Engineering a nanobody against a TfoX/Sxy family protein

The target is a TfoX/Sxy family protein from an Omnitrophica bacterium. The binding site spans two helical stretches and the loops beside them.

Target sequence: MSDPGGMKNIGPVSGQWLAAAGITTLDDLQKIGAVEAYGRVCDLGIKPSLNLLWALEGAVRGIPFHALTEDERKSLRERVAERRPQGPCAGHE

Starting nanobody: QVQLQESGGGLVQAGGSLRLSCAGSGRTSGINVMAWFRQAPGKEREFVSSISLSGGTTVYRDSVKGRFTIARDNAANAVYLQMNSLKPEDTAVYYCAAFALRPKKPYWGQGTQVTVSS

Backbone model:
Amino acid sequence: MSDPGGMKNIGPVSGQWLAAAGITTLDDLQKIGAVEAYGRVCDLGIKPSLNLLWALEGAVRGIPFHALTEDERKSLRERVAERRPQGPCAGHE
Amino acid sequence: QVQLQESGGGLVQAGGSLRLSCAGSGRTSGINVMAWFRQAPGKEREFVSSISLSGGTTVYRDSVKGRFTIARDNAANAVYLQMNSLKPEDTAVYYCAAFALRPKKPYWGQGTQVTVSS
């Protein structure tokens, strides 16, 4: 089984949801980016927290997710909204 | 708490078709997503396809899009993978998986062998 925990900042629960969306390696994640990966989890009807979005971006860039600035976090939220996920995502708040 | 049993594997010539089934039993009410993975000898297990049980949204590995179709039969508590236009590179053990909010790890079946000869 692929090791979802091999992606930086990704815990076992979040790794399960990514695997369900077909995202099991860092290479998978880097090919599509954090916004698309997060959106695919939402499309499946899983309601991930915004912490997952931060963690995915951190993994893509190779940095801890708490190093993301508020402006970067705002940009990520806006890009998720523009993608229009088919299922529930974290709320607007 | 969830047991998954795959069936429908076998030997088929390239260009042929197979239909895999995965029957779930036990406490299945918490399952959000069901999926197919596969593993060829000496390779890591890889995602093939998944289906959301609430909305029916499907996801496919790029290399199987247009050839494989995942479907759920809610009445039979089962998921299927219709595999058409099979290629030798599709040869693998195919595993059914079920994903829930809890427990954190997915449930896995024991696998069914698919062998595509040229």

All structures and binding effects here are computed predictions, with no experimental measurement behind them. Residues are numbered sequentially along each chain, not by an antibody scheme.

At the start, the nanobody's CDR3 loop lies against target Q16, W17 and A20, while framework residues F37 and F47 cover target A19, A21 and G22. CDR1 and CDR2 meet the other helix around target L44. Each step mutates the best nanobody so far, called the template.

The first step combines V59I in CDR2 with F99I in CDR3. V59 grazes target A21 and L44, and F99 rests on target Q16 and A20. The model suggests that the pair hinders recognition, so the template stays. No reliable pose emerges, although one possibility is that branched isoleucine fits poorly where the ring lay.

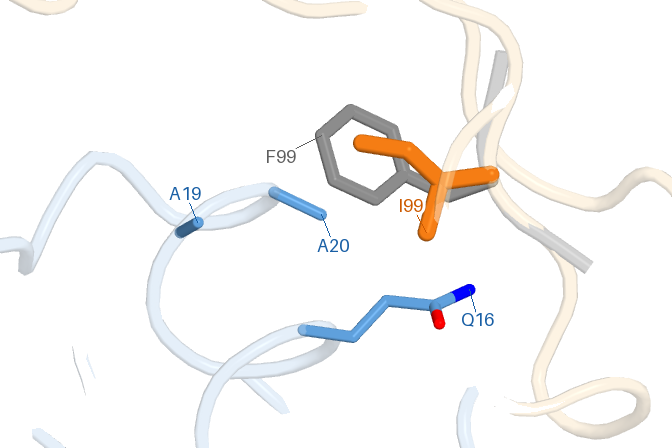
F99I overlaid on the template's pose near target Q16, A19 and A20, with the old side chain gray, the new one orange and target residues blue. Here and below, any dashes link polar atoms that lie close in one sampled model; the discussion ignores those that don't recur across predictions.

Next, V33Q replaces a CDR1 valine lying against target L44, and F99W enlarges the ring over target Q16 and A20. With these swaps the nanobody ends up a weaker predicted binder. Its placement is uncertain, but a polar amide beside leucine, or the bulk of tryptophan, could be responsible.

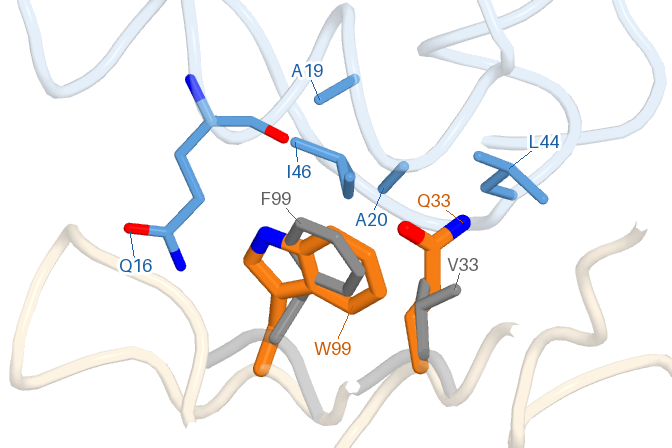
V33Q and F99W overlaid on the template's pose, with target Q16, A19, A20, L44 and I46.

S52F and K105L alter two hydrogen-bonding residues. S52 touches target L44 and bonds to its backbone, while the backbone of K105 bonds to target Q16. This variant is expected to bind less tightly than the template. It has no dependable pose; phenylalanine lacks serine's hydroxyl and may crowd the end of the helix.

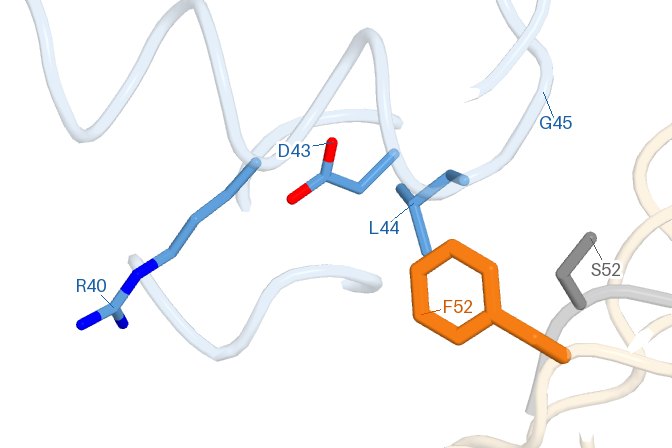
S52F beside target R40, D43, L44 and G45.

A100G and P106I both concern target Q16, which bonds to the backbone of A100 and contacts P106. Relative to the template, they make the predicted interaction weaker. The model cannot place the variant with confidence. Adding glycine and removing proline may both loosen CDR3.

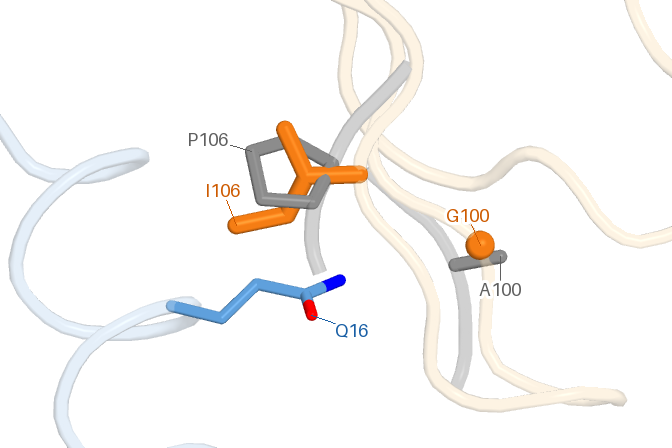
P106I and A100G overlaid on the template's pose beside target Q16.

S52M and P106Q again replace the serine bonded to target L44 and the proline against target Q16. The model suggests that they impair recognition. No clear pose results. Both replacements of S52 trade a small hydrogen-bonding group for bulk, a plausible cost, though neither is tested alone.

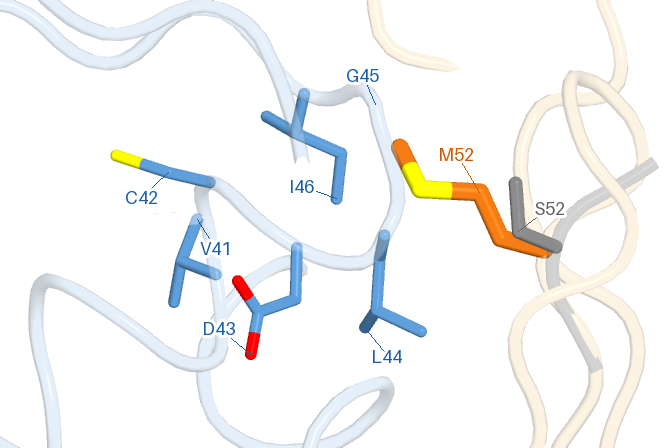
S52M overlaid on the template's pose, with target residues V41 through I46.

F99Q puts an amide in place of the ring on target Q16 and A20, and K105T changes the residue whose backbone bonds to target Q16. Swap these in and predicted binding ends up weaker, leaving the starting design as the template. Without a trustworthy pose, lost nonpolar packing at position 99 is only a conjecture.

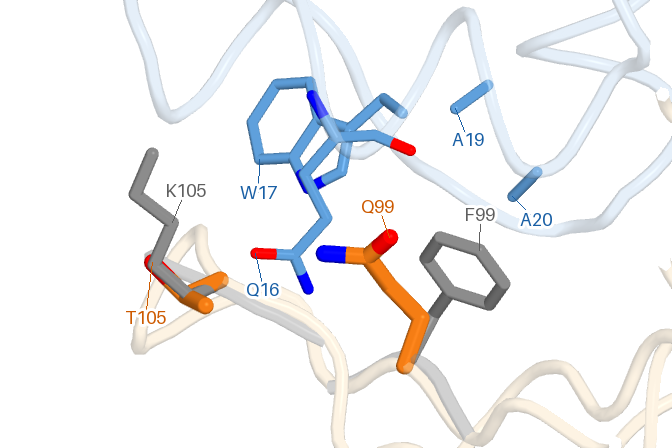
F99Q and K105T overlaid on the template's pose, with target Q16, W17, A19 and A20.

G55R adds a long side chain at a CDR2 position with no steady contact, while K105R keeps the positive charge near target Q16. The variant is expected to bind more tightly, and it becomes the template. R55 lies against target G45 and G87 and hydrogen-bonds to the backbone of target Q86, whereas R105 only brushes target Q16. The added reach into the target's loops is the likelier source of the gain.

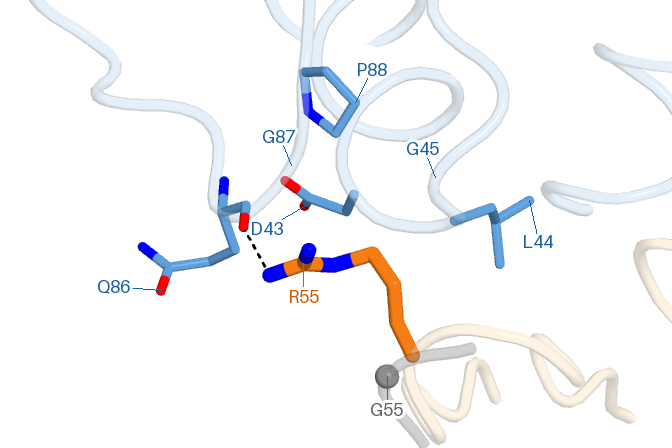
G55R with target D43, L44, G45, Q86, G87 and P88.

R55L now replaces that loop-spanning arginine, and F99M replaces the ring, which in this template covers target Q16, W17 and A20. Relative to the template, the computed interaction is far weaker. No reliable pose is found. Leucine's side chain cannot bond to the target backbone, which may explain part of the loss.

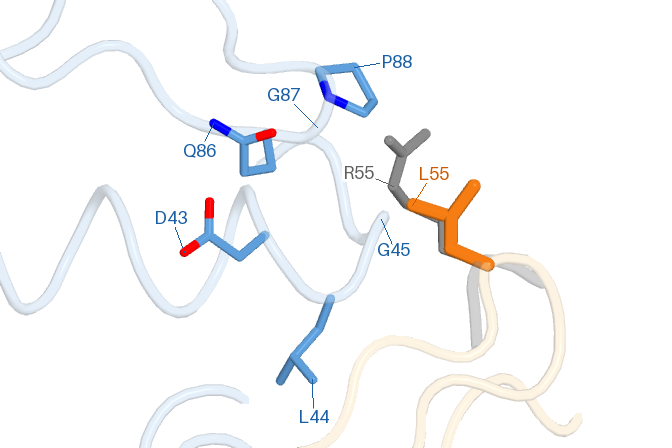
R55L overlaid on the template's pose near target G45, Q86 and G87.

R55W and F99T revisit the arginine at target G45, Q86 and G87 and the ring at target Q16, W17 and A20. The model suggests that they greatly hinder recognition. Placement is again uncertain. Rigid tryptophan may be a poor stand-in for flexible arginine, and threonine offers little nonpolar surface.

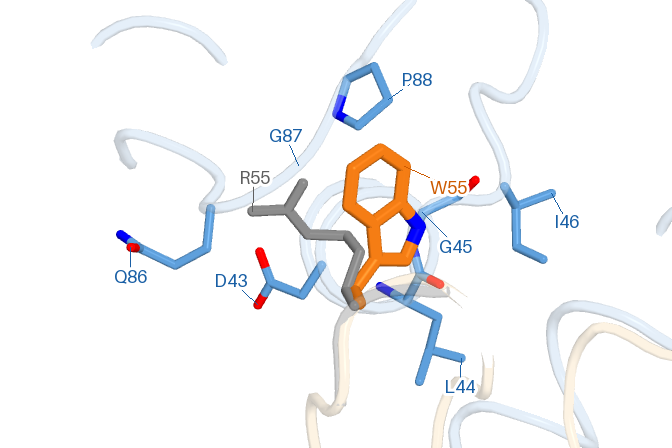
R55W overlaid on the template's pose near target G45, I46, Q86 and G87.

V59Y enlarges the valine that grazes target A21 and L44, and K104N shortens a CDR3 lysine resting on target V13. With these swaps the nanobody ends up a far stronger predicted binder, and both are carried forward. Y59 packs against target A21, R40 and L44 and hydrogen-bonds to the R40 backbone. N104 still touches target V13, and nanobody N32 gains contact with target I46. The ring probably fills a space between the helices that valine scarcely reaches.

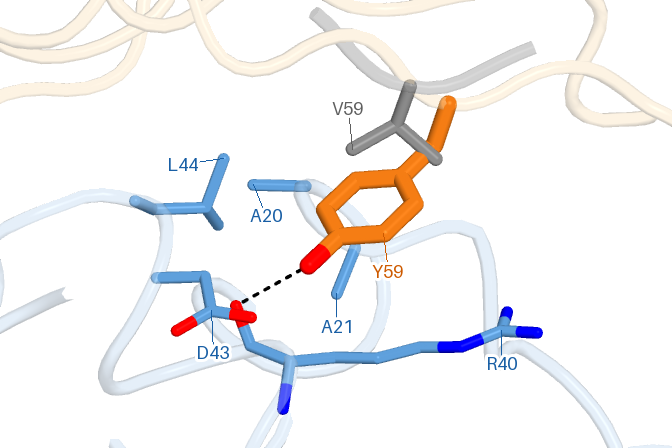
V59Y with target A20, A21, R40, D43 and L44.

P103L and P106F replace two CDR3 prolines that now only skim target Q16. This variant is expected to bind much less tightly and is set aside. F106 covers target Q16, A19 and A20, and N104 also reaches Q16, but L103 finds no steady partner. Elsewhere, N32 leaves target I46, V33 leaves target A20, and S52 loses its bond to target L44. A reshaped CDR3 may gain local contact at the expense of the other loops.

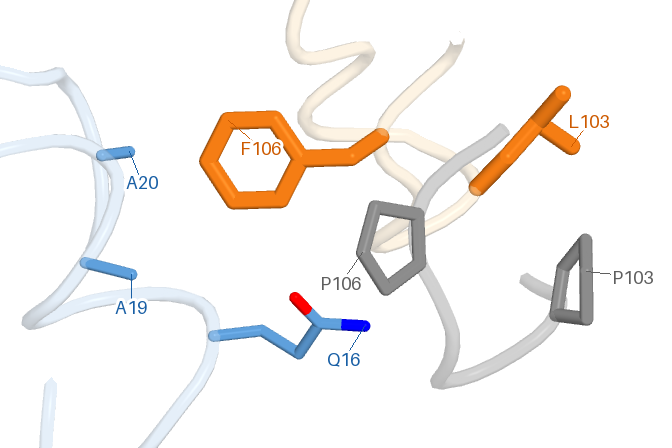
P106F and P103L with target Q16, A19 and A20.

S50G removes a hydroxyl bonded to the backbone of target A20, and R55L replaces the arginine along target L44, G45, Q86 and G87. Relative to the template, they make the predicted interaction far weaker. G50 has no lasting contact, while L55 still touches target D43, G45, Q86 and G87. Both hydrogen bonds are gone, suggesting that packing alone does not replace them.

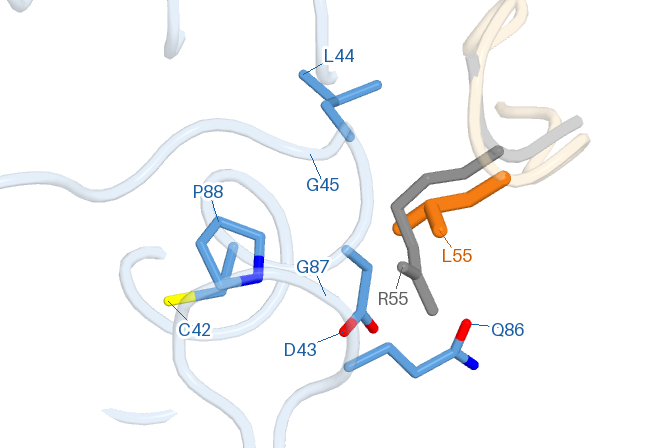
R55L with target D43, G45, Q86 and G87.

N32Q lengthens a CDR1 residue touching target W17 and I46, and Y59V removes the ring from target A21, R40 and L44. The model suggests that the pair hinders recognition. Q32 retains only target W17, and V59 hardly reaches target A21 and L44. Nanobody F47 picks up target A21, but apparently cannot make up for the lost packing.

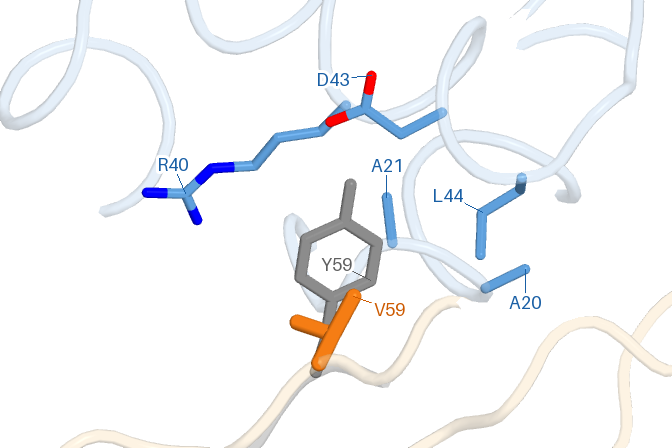
Y59V with target A20, A21, R40, D43 and L44.

Y59F deletes the hydroxyl from the tyrosine bonded to target R40, and N104S shortens the residue on target V13. Swap these in and predicted binding ends up about the same, so the template stays. F59 keeps the ring's packing without the hydrogen bond, S104 still meets target V13, and F47 gains target A21. The ring therefore seems to matter more than its hydroxyl.

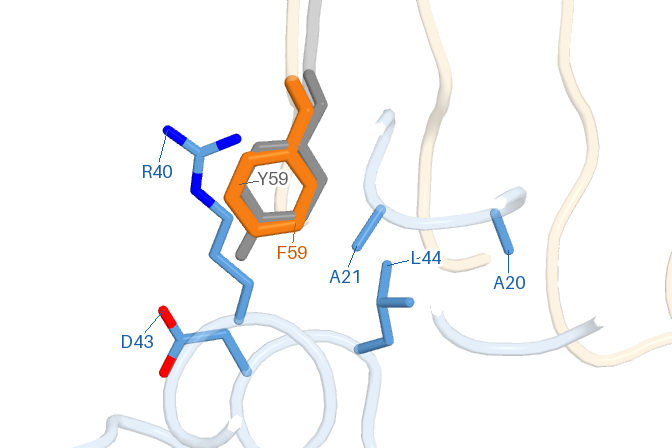
Y59F with target A20, A21, R40, D43 and L44.

S54K changes a serine that brushes target L44, and L101N changes a leucine lying on target W17. The variant is expected to bind less tightly than the template. K54 makes no steady contact, and N101 only grazes target W17. A polar amide is probably a poorer partner than leucine for the broad tryptophan ring, though the lysine may also contribute.

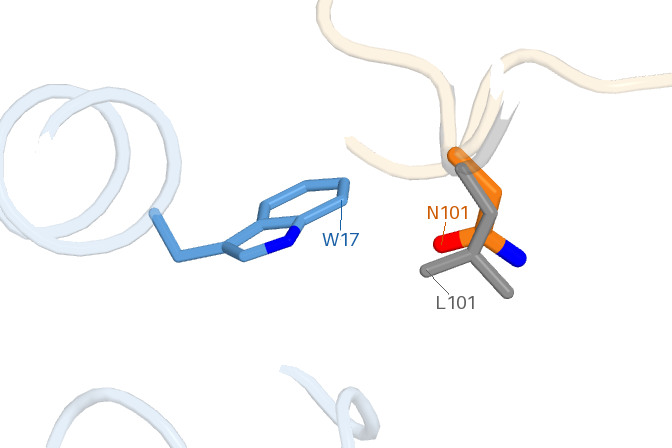
L101N beside target W17.

N32S and Y59N shrink the residue on target W17 and I46 and the ring on target A21, R40 and L44. Relative to the template, they make the modelled interaction weaker. S32 scarcely reaches its former partners, and N59 keeps only target A21. Both side chains seem too short to span their sites.

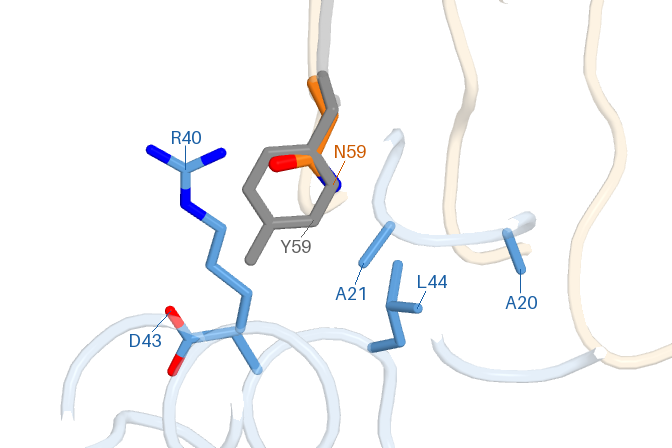
Y59N with target A20, A21, R40, D43 and L44.

Y59V and F99L replace two aromatic residues, the first on target A21, R40 and L44 and the second now on target Q16, W17, A19 and A20. The model suggests that they severely hinder recognition. There is no dependable pose to interpret, but the result agrees with the earlier losses when position 59 gives up its ring.

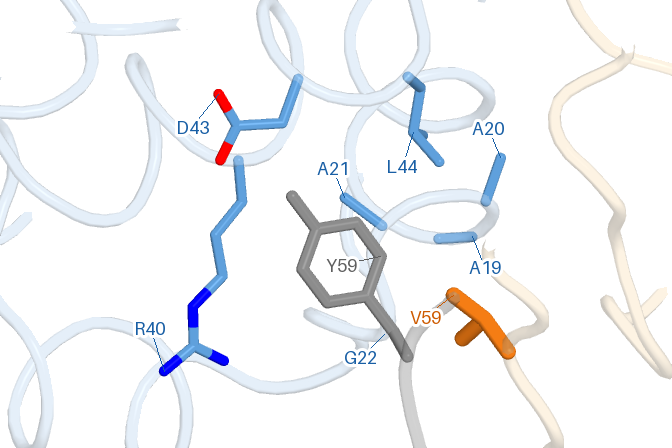
Y59V with target A19, A20, A21, G22, R40, D43 and L44.

R55H shortens the residue bonded to target Q86, and Y59E puts an acid in place of the ring on target A21, R40 and L44. With these swaps the nanobody ends up a far weaker predicted binder. Its pose is unresolved. Histidine may fall short of the loop, and glutamate may be ill suited to a largely nonpolar patch near target D43.

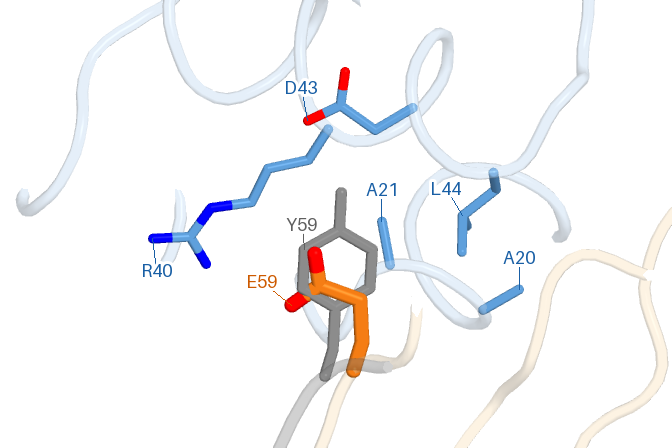
Y59E with target A20, A21, R40, D43 and L44.

F99L and P106F replace the ring over target Q16, W17, A19 and A20 and the proline that skims target Q16. This variant is expected to bind more tightly, and it becomes the template. L99 rests on target W17 and F106 on target Q16. N104 gains hydrogen bonds to both, and S54 bonds to the backbone of target L44, although N32 leaves target I46 and L101 leaves target W17. Each mutation has fared badly with a different partner, so removing bulk at one position while adding it at the other may let CDR3 settle differently.

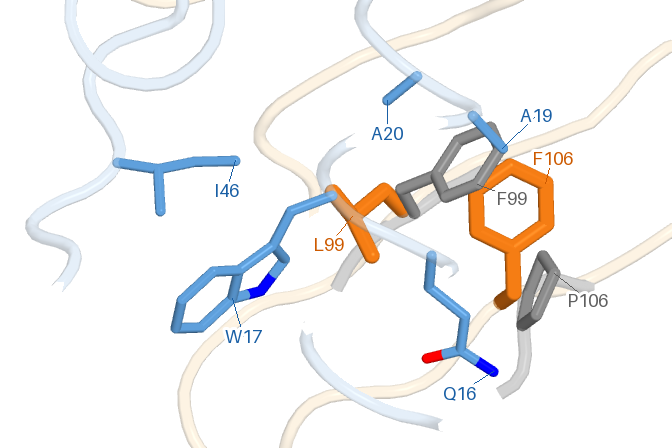
F99L and P106F with target Q16, W17, A19, A20 and I46.

The best design overall carries G55R, V59Y, F99L, K104N, K105R and P106F. Its interface is modelled with confidence, and it is predicted to bind far better than the starting nanobody.

Final nanobody: QVQLQESGGGLVQAGGSLRLSCAGSGRTSGINVMAWFRQAPGKEREFVSSISLSRGTTYYRDSVKGRFTIARDNAANAVYLQMNSLKPEDTAVYYCAALALRPNRFYWGQGTQVTVSS

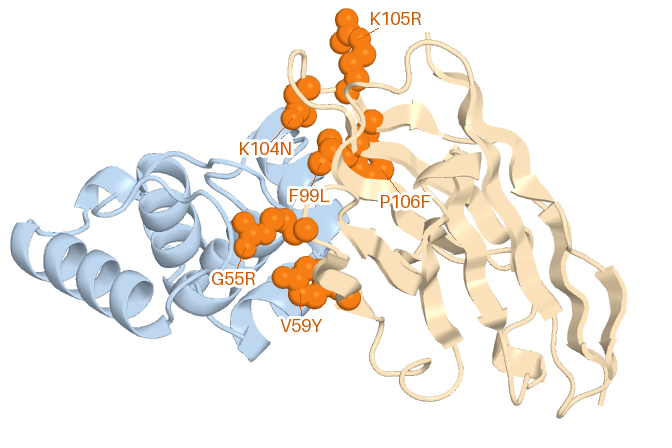
The whole final complex, with the target pale blue, the nanobody pale orange and the side chains that differ from the start as orange spheres.

Because every step changes two residues, the preferences of single positions remain inferences. The predictions favor an aromatic ring, tyrosine or phenylalanine, at nanobody position 59 to span target A21, R40 and L44. They favor arginine at 55, reaching target G45 and Q86, and keeping the small serines at 50 and 52 that bond to the target backbone at A20 and L44. Nanobody S54 and T57 extend this backbone bonding, while V33, F37 and F47 supply nonpolar packing.

Around target Q16 and W17, the predictions favor a CDR3 combination: leucine at 99 and phenylalanine at 106 for packing, with asparagine at 104 for hydrogen bonds. They disfavor designs with small or acidic residues at 59, leucine or a ring at 55, bulk at 52, or polar amides at 33 and 101. They also disfavor CDR3 changes that gain local contact while pulling CDR2 from the target backbone.